Side-chain choices for an antibody Fv against the RecR Toprim domain

The binder covered a mostly helical surface on the Toprim domain of recombination protein RecR from Halorhodospira halophila. On one side lay an exposed proline, leucine and isoleucine with acidic neighbours, and on the other a helix face bearing histidine and tyrosine. All structures and binding outcomes here were computed, and none was measured.

Target sequence: TLLCVVESSADVFALEQATDFQGLYFVLGGALSPLDGIGPEELGLDRLQQRLEAGEVEEIILATNPTIEGEATAHYVQSLAAERGVRTTRIAHGVP

Starting Fv: VH: QITLKESGPTLVKPTQTLTLTCTFSGFSLSASDAIASWIRQPPGKALEWLASISSNDVKGYNPSLKSRLTVTKDTSKNQVVLTMTNMDPVDTATYYCARMGFFDPRYWGQGTLVTVSS VL: DIQMTQSPSSLSTSVGDRVTITCRASQDISFLLAWYQQKPGKAPKLLIYDATKLHSGVASRFSGSGSGTDFTFTISSLQPEDVATYFCQQGWILPLTFGQGTKLEIK

Backbone model:
Amino acid sequence: TLLCVVESSADVFALEQATDFQGLYFVLGGALSPLDGIGPEELGLDRLQQRLEAGEVEEIILATNPTIEGEATAHYVQSLAAERGVRTTRIAHGVP
Amino acid sequence: QITLKESGPTLVKPTQTLTLTCTFSGFSLSASDAIASWIRQPPGKALEWLASISSNDVKGYNPSLKSRLTVTKDTSKNQVVLTMTNMDPVDTATYYCARMGFFDPRYWGQGTLVTVSS
Amino acid sequence: DIQMTQSPSSLSTSVGDRVTITCRASQDISFLLAWYQQKPGKAPKLLIYDATKLHSGVASRFSGSGSGTDFTFTISSLQPEDVATYFCQQGWILPLTFGQGTKLEIK
């Protein structure tokens, strides 16, 4: 199945309006902050890891914002997915 | 090719303020993933992270030193500046700047030895 | 702060030998661990990031493994130019912290 990782529920709405995406969403409720100390545990990324280990996800679309925090989050999720053979695609969103 | 060049005094007296500048080439501090850091190494001792600054001006400081540290950047000059107040002989160390890969210093400057003595 | 403890503190071995250095974190740091090489008078050089990933331009004889709290750095066949001090570093929680180092020498 296809899983889109986003920072907020608003991002889900924006993507639903802008695209024909029919997969599932994983809503983080934030982003990793290397300089402010918001880590993977606080974002529930351990739950995402468990989902990947279950083998249900074939591809992740990384739709976090083009910010330091969004890119750090995308990096972390890419590493989780790579360990489990899950393909990742990075897209930009949140533009005008 | 990314390079980093540190500049500043090599000798300071106790109580003085140290100011170090790092100039980046081959990499823009305006890039969306840009994080720069300062790390020091006292002679014969482990590396110690001091401060980091991101392209969107978010700053992090080592809590043990944060009252003495200020990190700023000038994106037009592609420079990062560290200021450390009230220097003491125990602050003698080689000071490095680095470009981060989010969670790890990835590209390092050559370092500059700063000696604090009267 | 997360304490990083390396073992051994020093190591002397022969060209061609397999070298293993370990690093233990005082708490779970997932895979956010890096390994560095530092030669006297020089800046550290990143070898391995995210516990297992080889940094660009680094020889394939270097590798890393582990996750959580226990990590291993390996040189599969020691070369003369590998004489250096090696450090681990965690990136999980600020302040970033480094191991005390392992000095590697050739007999």

Binder residues carry H: for the heavy chain or L: for the light chain, and residues without a prefix belong to the target. Numbering is sequential along each chain. Each variant was made from, and compared with, the best design so far, called the baseline.

Variant 1 was H:F103M + L:L94I. H:F103, in CDR-H3, lay against P34 and H75, while L:L94, in CDR-L3, touched L35. The pair was predicted to weaken binding greatly. No reliable pose emerged, so the loss of an aromatic ring and the shifted branch point were only possible explanations.

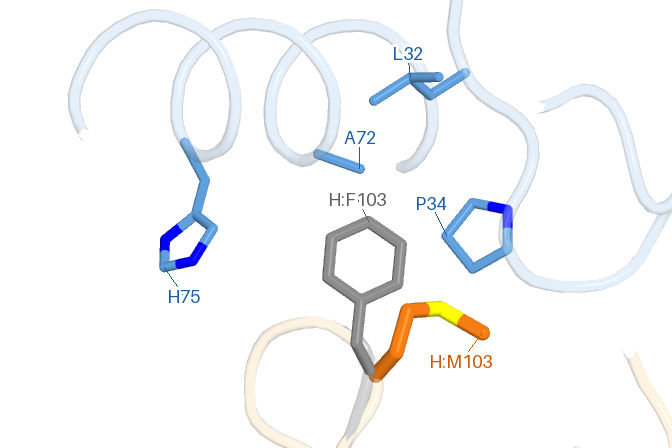
H:F103M overlaid on the baseline pose, with the old side chain gray, the new one orange and target residues L32, P34, A72 and H75 blue. Dashes in these pictures mark polar contacts in a single prediction; the text follows the consensus of the predictions, so the two can differ.

Variant 2 combined H:A34V + H:V58P + L:L94F. H:A34 in CDR-H1 grazed I68, and both H:V58 in CDR-H2 and L:L94 rested on L35. It was expected to be a much weaker binder and could not be placed with confidence. Proline may have distorted CDR-H2, or the larger side chains may have crowded the interface.

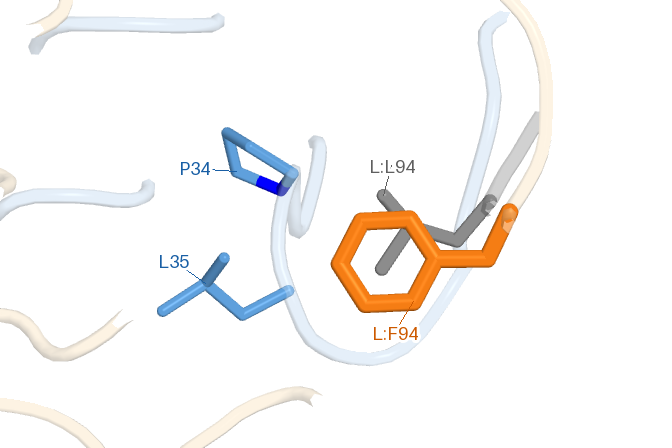
L:L94F overlaid on the baseline pose beside P34 and L35.

Variant 3 carried H:S54D + H:V58K + H:F103W. In CDR-H2, H:S54 touched I68 and H:V58 touched L35, while H:F103 met P34 and H75. These edits were predicted to improve binding, and all three entered the baseline. H:K58 kept the L35 contact and formed salt bridges with D36 and E69. H:W103 spread over L32, P34, A72, H75 and Y76. H:D54 lay against L35 and I68, though close to the like charge of E69. Charge pairing and a broader ring probably outweighed that repulsion, but no edit was isolated.

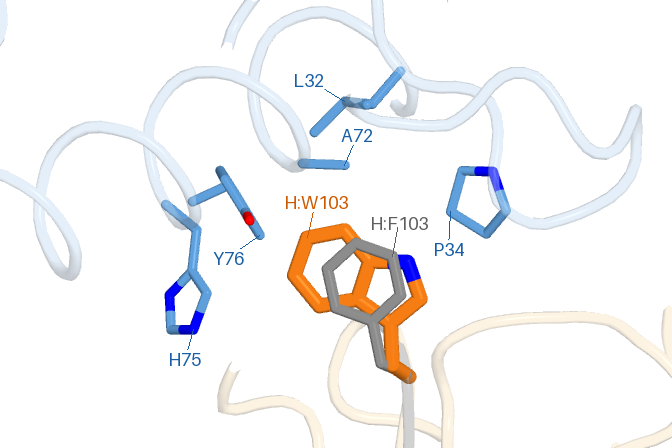
H:F103W among L32, P34, A72, H75 and Y76.

Variant 4, H:K58Y + H:F102L, changed the lysine that paired with D36 and E69 and the CDR-H3 phenylalanine that covered E71, A72 and H75. Binding was predicted to be severely impaired, and there was no dependable pose. Losing the positive charge, the flat ring against the helix, or both could have been responsible.

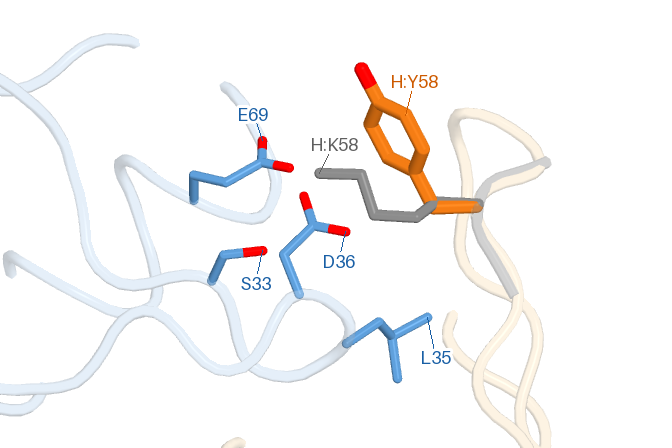
H:K58Y overlaid on the baseline pose near S33, L35, D36 and E69.

Variant 5 was H:I35M + H:K58H. In this baseline, H:I35 of CDR-H1 touched P34 and I68, and H:K58 lay along L35 while bridging D36 and E69. Predicted binding was essentially unchanged, so the baseline stayed. H:M35 added L35 to its contacts, H:H58 hydrogen bonded to both acids, and H:N56 gained a hydrogen bond to E69. These contacts may have made up for the lost salt bridges.

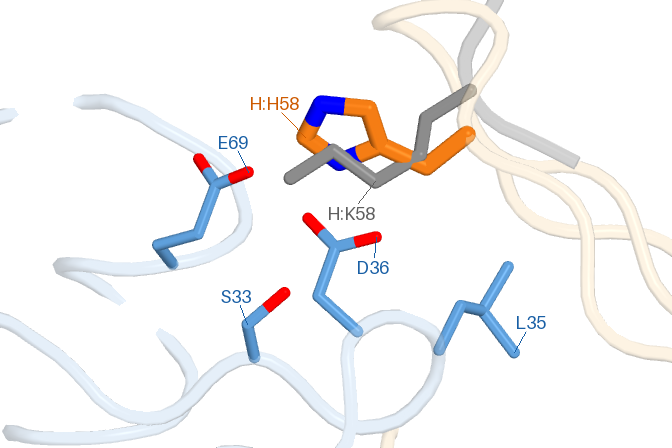
H:K58H with S33, L35, D36 and E69.

Variant 6 made the single edit H:A34G, where alanine only brushed I68. It was expected to bind about as well as the baseline and was not kept. Glycine was equally peripheral, suggesting that the methyl group contributed little.

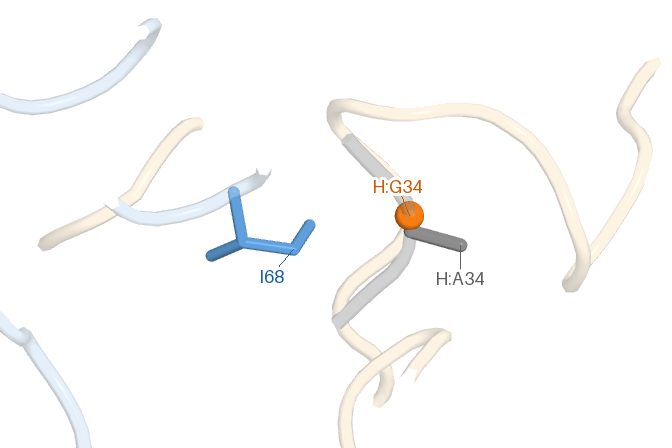
H:A34G next to I68.

Variant 7 paired H:S52V + H:F102M. H:S52 in CDR-H2 scarcely reached L35, whereas H:F102 sat on E71, A72 and H75. The combination was predicted to impair binding sharply, and its placement was uncertain. Flexible methionine may have been a poor substitute for the ring, although the branched valine could also have contributed.

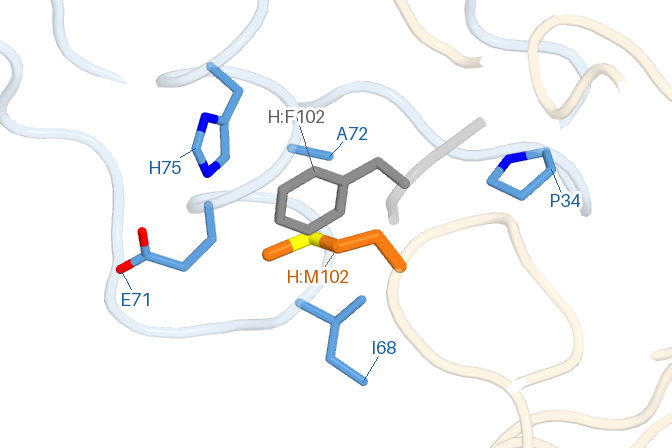
H:F102M with P34, I68, E71, A72 and H75.

Variant 8, H:K59L + L:Y49T, changed a CDR-H2 lysine in marginal contact with L35 and a framework tyrosine that grazed H75. The edits were predicted to leave binding about the same and were not carried forward. H:L59 stayed marginal, L:T49 had no consistent contact, and L:T52 gained a hydrogen bond to E83. Neither original side chain appeared essential.

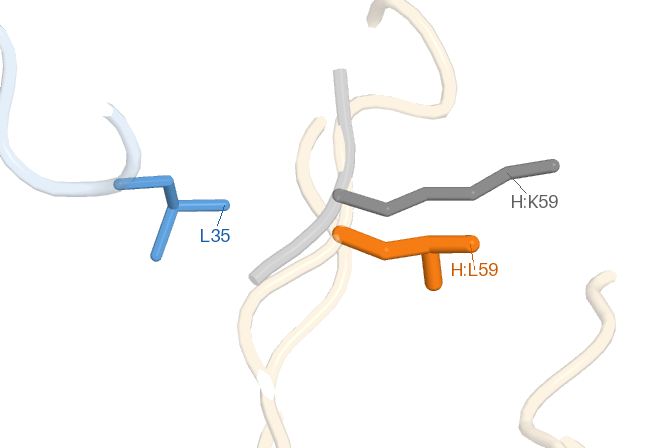
H:K59L next to L35.

Variant 9 was H:F102R + L:F31P. Both phenylalanines lay along the target helix, H:F102 on E71, A72 and H75, and L:F31 of CDR-L1 on Y76, S79 and L80. A far weaker binder was expected, with no trustworthy pose. Removing two rings probably cost much of the packing there, and proline may also have bent CDR-L1.

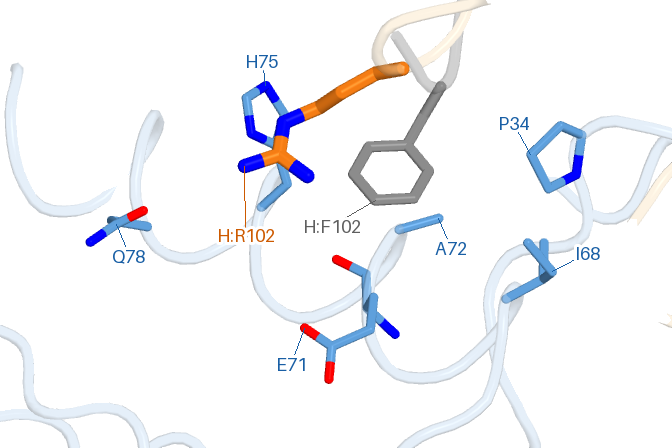
H:F102R overlaid on the baseline pose near I68, E71, A72, H75 and Q78.

Variant 10 introduced L:K53P in CDR-L2, where lysine hydrogen bonded to S79. Predicted binding held steady, and the baseline was retained. Proline made no lasting contact with the target, so that hydrogen bond seemed dispensable, as exposed ones that compete with water often are.

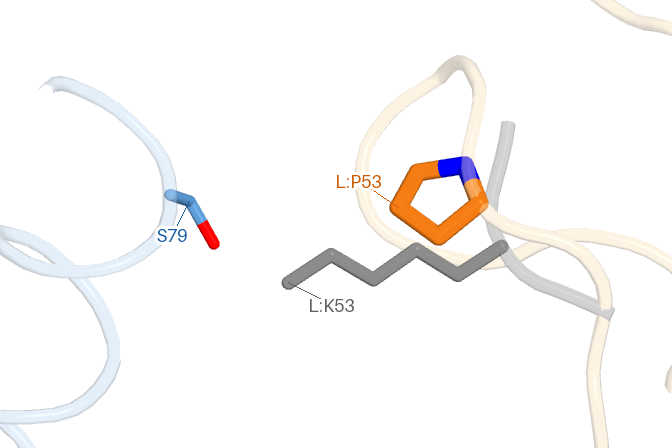
L:K53P next to S79.

Variant 11 combined H:I35R + L:W92Y. H:I35 touched P34 and I68, and L:W92 in CDR-L3 covered P40 and E41. The pair was predicted to strengthen binding greatly and joined the baseline. H:R35 retained only I68, and L:Y92 only P40. Elsewhere, L:S30 settled against Y76 and L:L94 against P34, while L:D50 lost its hydrogen bond to S79. These small shifts did not explain so large a gain. Arginine may have suited the acidic surface, but it formed no salt bridge, and its effect could not be separated from the tyrosine's.

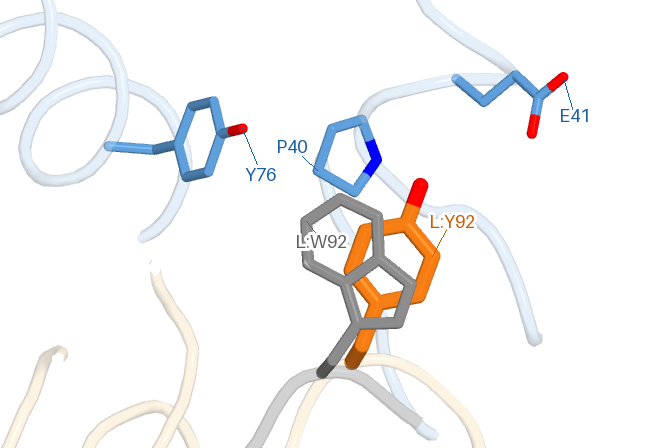
L:W92Y with P40, E41 and Y76.

Variant 12 carried H:D33K + H:D54G + H:F102Y. H:D33 in CDR-H1 skimmed I68, H:D54 touched L35 and I68 near E69, and H:F102 covered E71, A72 and H75. Binding was predicted to weaken drastically. The Fv took a different pose, in which H:K33 formed a salt bridge with E69 and H:G54 hardly reached L35 and D36. H:Y102 hydrogen bonded to the backbone of L32 and lay against S33, I68 and E69. The new polar contacts apparently did not repay the loss of the original arrangement.

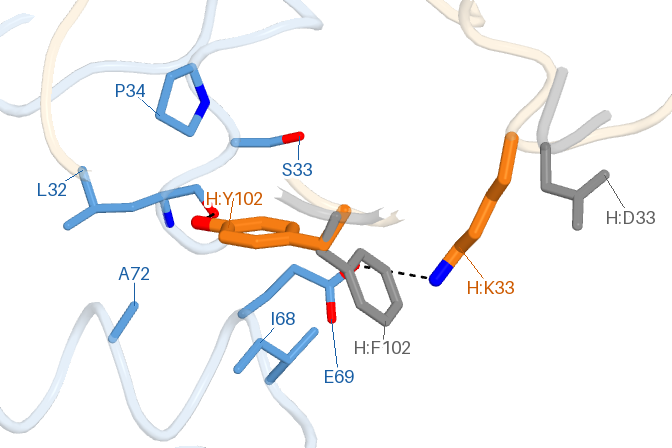
H:F102Y and H:D33K near L32, S33, I68 and E69, with the baseline binder overlaid on the variant's pose.

Variant 13 was H:R35L + H:K58V + L:Y92F. The arginine touched I68, the lysine met L35, D36 and E69, and the tyrosine rested on P40. This was expected to be a much weaker binder. H:L35 contacted L35 and I68, H:V58 only L35, and L:F92 still P40. H:S32 gained a backbone hydrogen bond with I68, H:S52 closed on L35 and H:F102 on I68, while L:L94 left P34. Removing two positive charges, and both salt bridges with them, probably cost more than the added contacts returned.

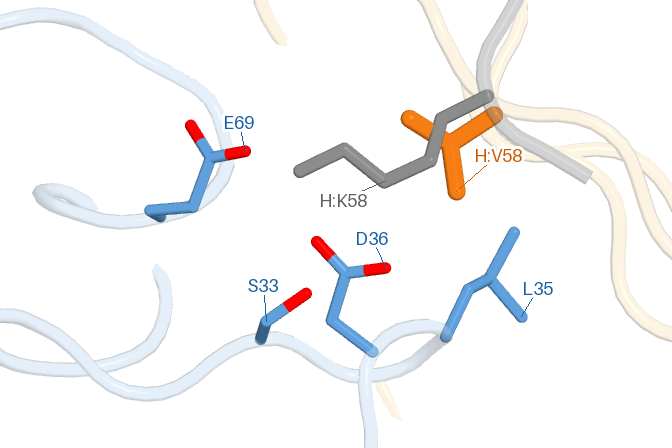
H:K58V with S33, L35, D36 and E69.

Variant 14, H:K58V + H:W103F + L:L94F, replaced the lysine bridging D36 and E69, the tryptophan then on A72, H75 and Y76, and the leucine on P34 and L35. The set was predicted to impair binding heavily and gave no reliable pose. Undoing two edits from variant 3 was a plausible cause, as was extra bulk at L:94.

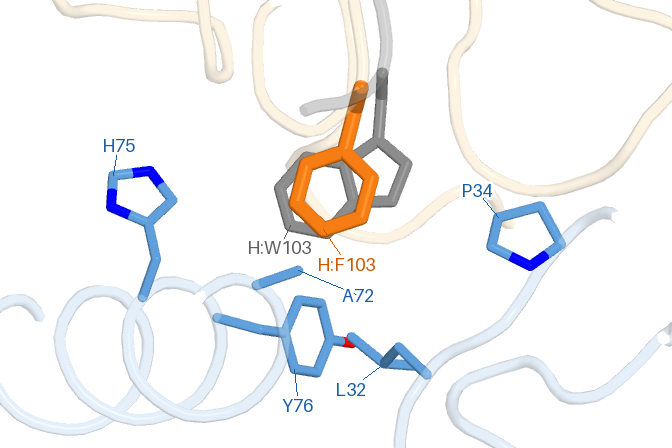
H:W103F among L32, P34, A72, H75 and Y76.

Variant 15 made the single edit H:S52R, where serine scarcely reached L35. It was predicted to improve binding and became the baseline. H:R52 packed against L35, H:N56 gained a hydrogen bond to E69, and H:D54 no longer sat close to that acid. The gain belonged to this one edit, and likely came from longer reach together with a better charge balance around CDR-H2.

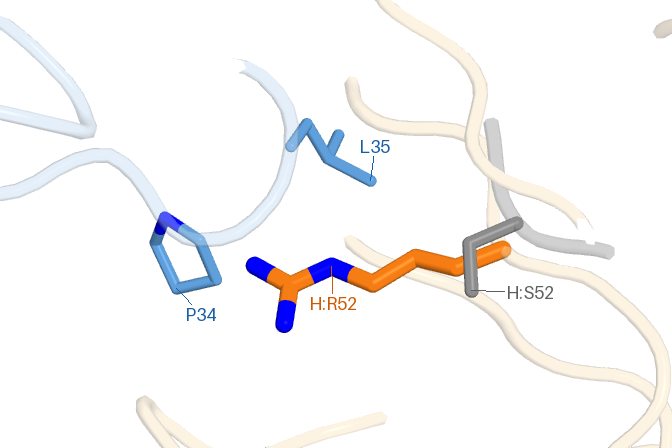
H:S52R beside P34 and L35.

Variant 16 paired H:D54V + L:L94Y. The aspartate touched L35 and I68, and the leucine touched P34 and L35. Much weaker binding was predicted, and the pose was unresolved. Tyrosine may have fitted poorly in the leucine's place, or valine may have disturbed the CDR-H2 turn.

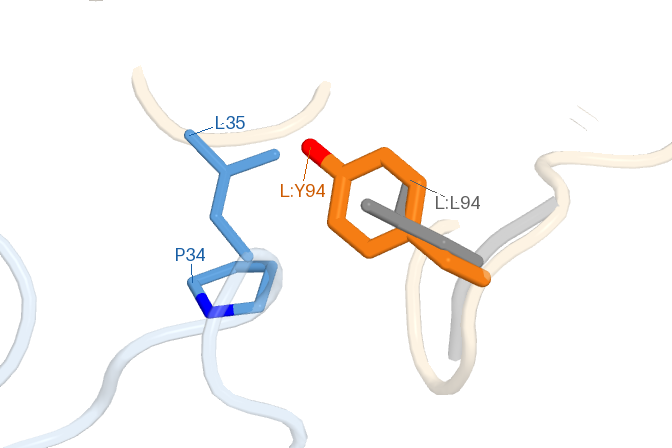
L:L94Y overlaid on the baseline pose beside P34 and L35.

Variant 17 was H:S55A + L:D50R. H:S55 in CDR-H2 brushed I68, and L:D50 in CDR-L2 hydrogen bonded to H75. The edits were predicted to weaken binding severely, leaving no credible pose. Swapping a short hydrogen bond acceptor for a long cation beside histidine seemed the likelier cause, though it was not tested alone.

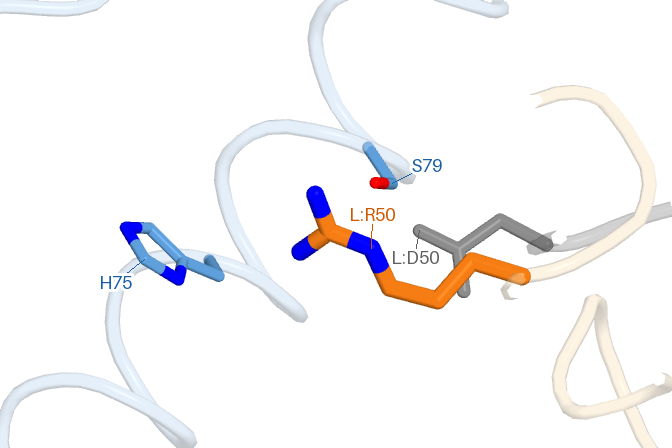
L:D50R with H75 and S79.

Variant 18 combined H:K59N + L:S30G. H:K59 grazed L35, while L:S30 in CDR-L1 both leaned on Y76 and hydrogen bonded to it. It was expected to be a far weaker binder, and its position on the target was uncertain. Since H:59 had tolerated leucine, losing the serine's contact or loosening its loop was the more plausible reason, but asparagine could not be excluded.

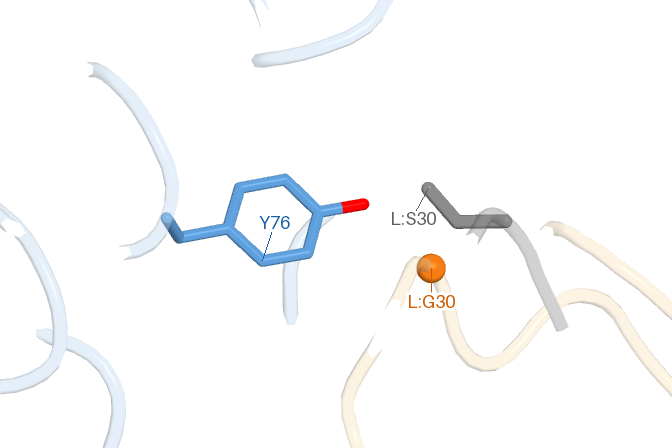
L:S30G next to Y76.

The best design overall was variant 15, which carried H:I35R + H:S52R + H:S54D + H:V58K + H:F103W + L:W92Y. It was expected to be a much stronger binder than the starting Fv, and its interface was modelled with confidence.

Final Fv: VH: QITLKESGPTLVKPTQTLTLTCTFSGFSLSASDARASWIRQPPGKALEWLARIDSNDKKGYNPSLKSRLTVTKDTSKNQVVLTMTNMDPVDTATYYCARMGFWDPRYWGQGTLVTVSS VL: DIQMTQSPSSLSTSVGDRVTITCRASQDISFLLAWYQQKPGKAPKLLIYDATKLHSGVASRFSGSGSGTDFTFTISSLQPEDVATYFCQQGYILPLTFGQGTKLEIK

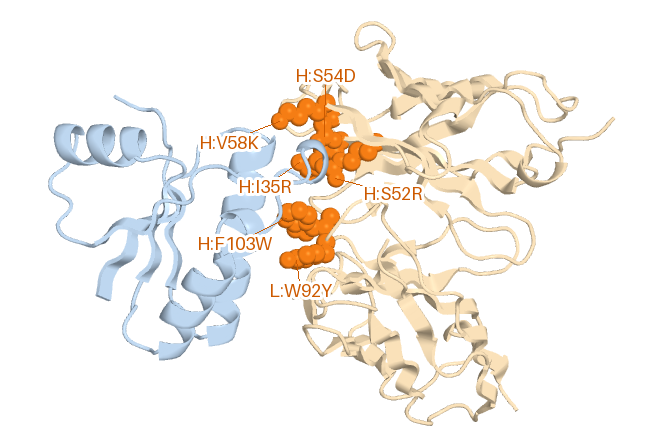
The whole final complex, with the target pale blue, the binder pale orange and side chains that differ from the start as orange spheres.

Around L35, I68, D36 and E69, the predictions favored long, positively charged heavy-chain residues, whose stems can cover hydrophobic surface while their tips complement the acids. That meant arginine at H:35 and H:52 and a salt-bridging lysine at H:58, where a hydrogen-bonding histidine was also tolerated. Only H:S52R had its benefit isolated. Along the helix from E71 to L80, they favored aromatic rings at H:F102, H:W103 and L:F31, with short polar partners for H75 and Y76 at L:D50 and L:S30. L:L94 on P34 and L35 and L:Y92 on P40 completed the interface, while H:A34, L:Y49 and L:K53 appeared to allow change.

The predictions disfavored every variant that replaced H:F102 or L:L94, even conservatively, along with those that put valine, proline or tyrosine at H:58, arginine at L:50 or glycine at L:30. Those edits always came with others, so each warning is an inference. Overall, the favored binder kept its rings on the helix and met the acidic patch with positive charge.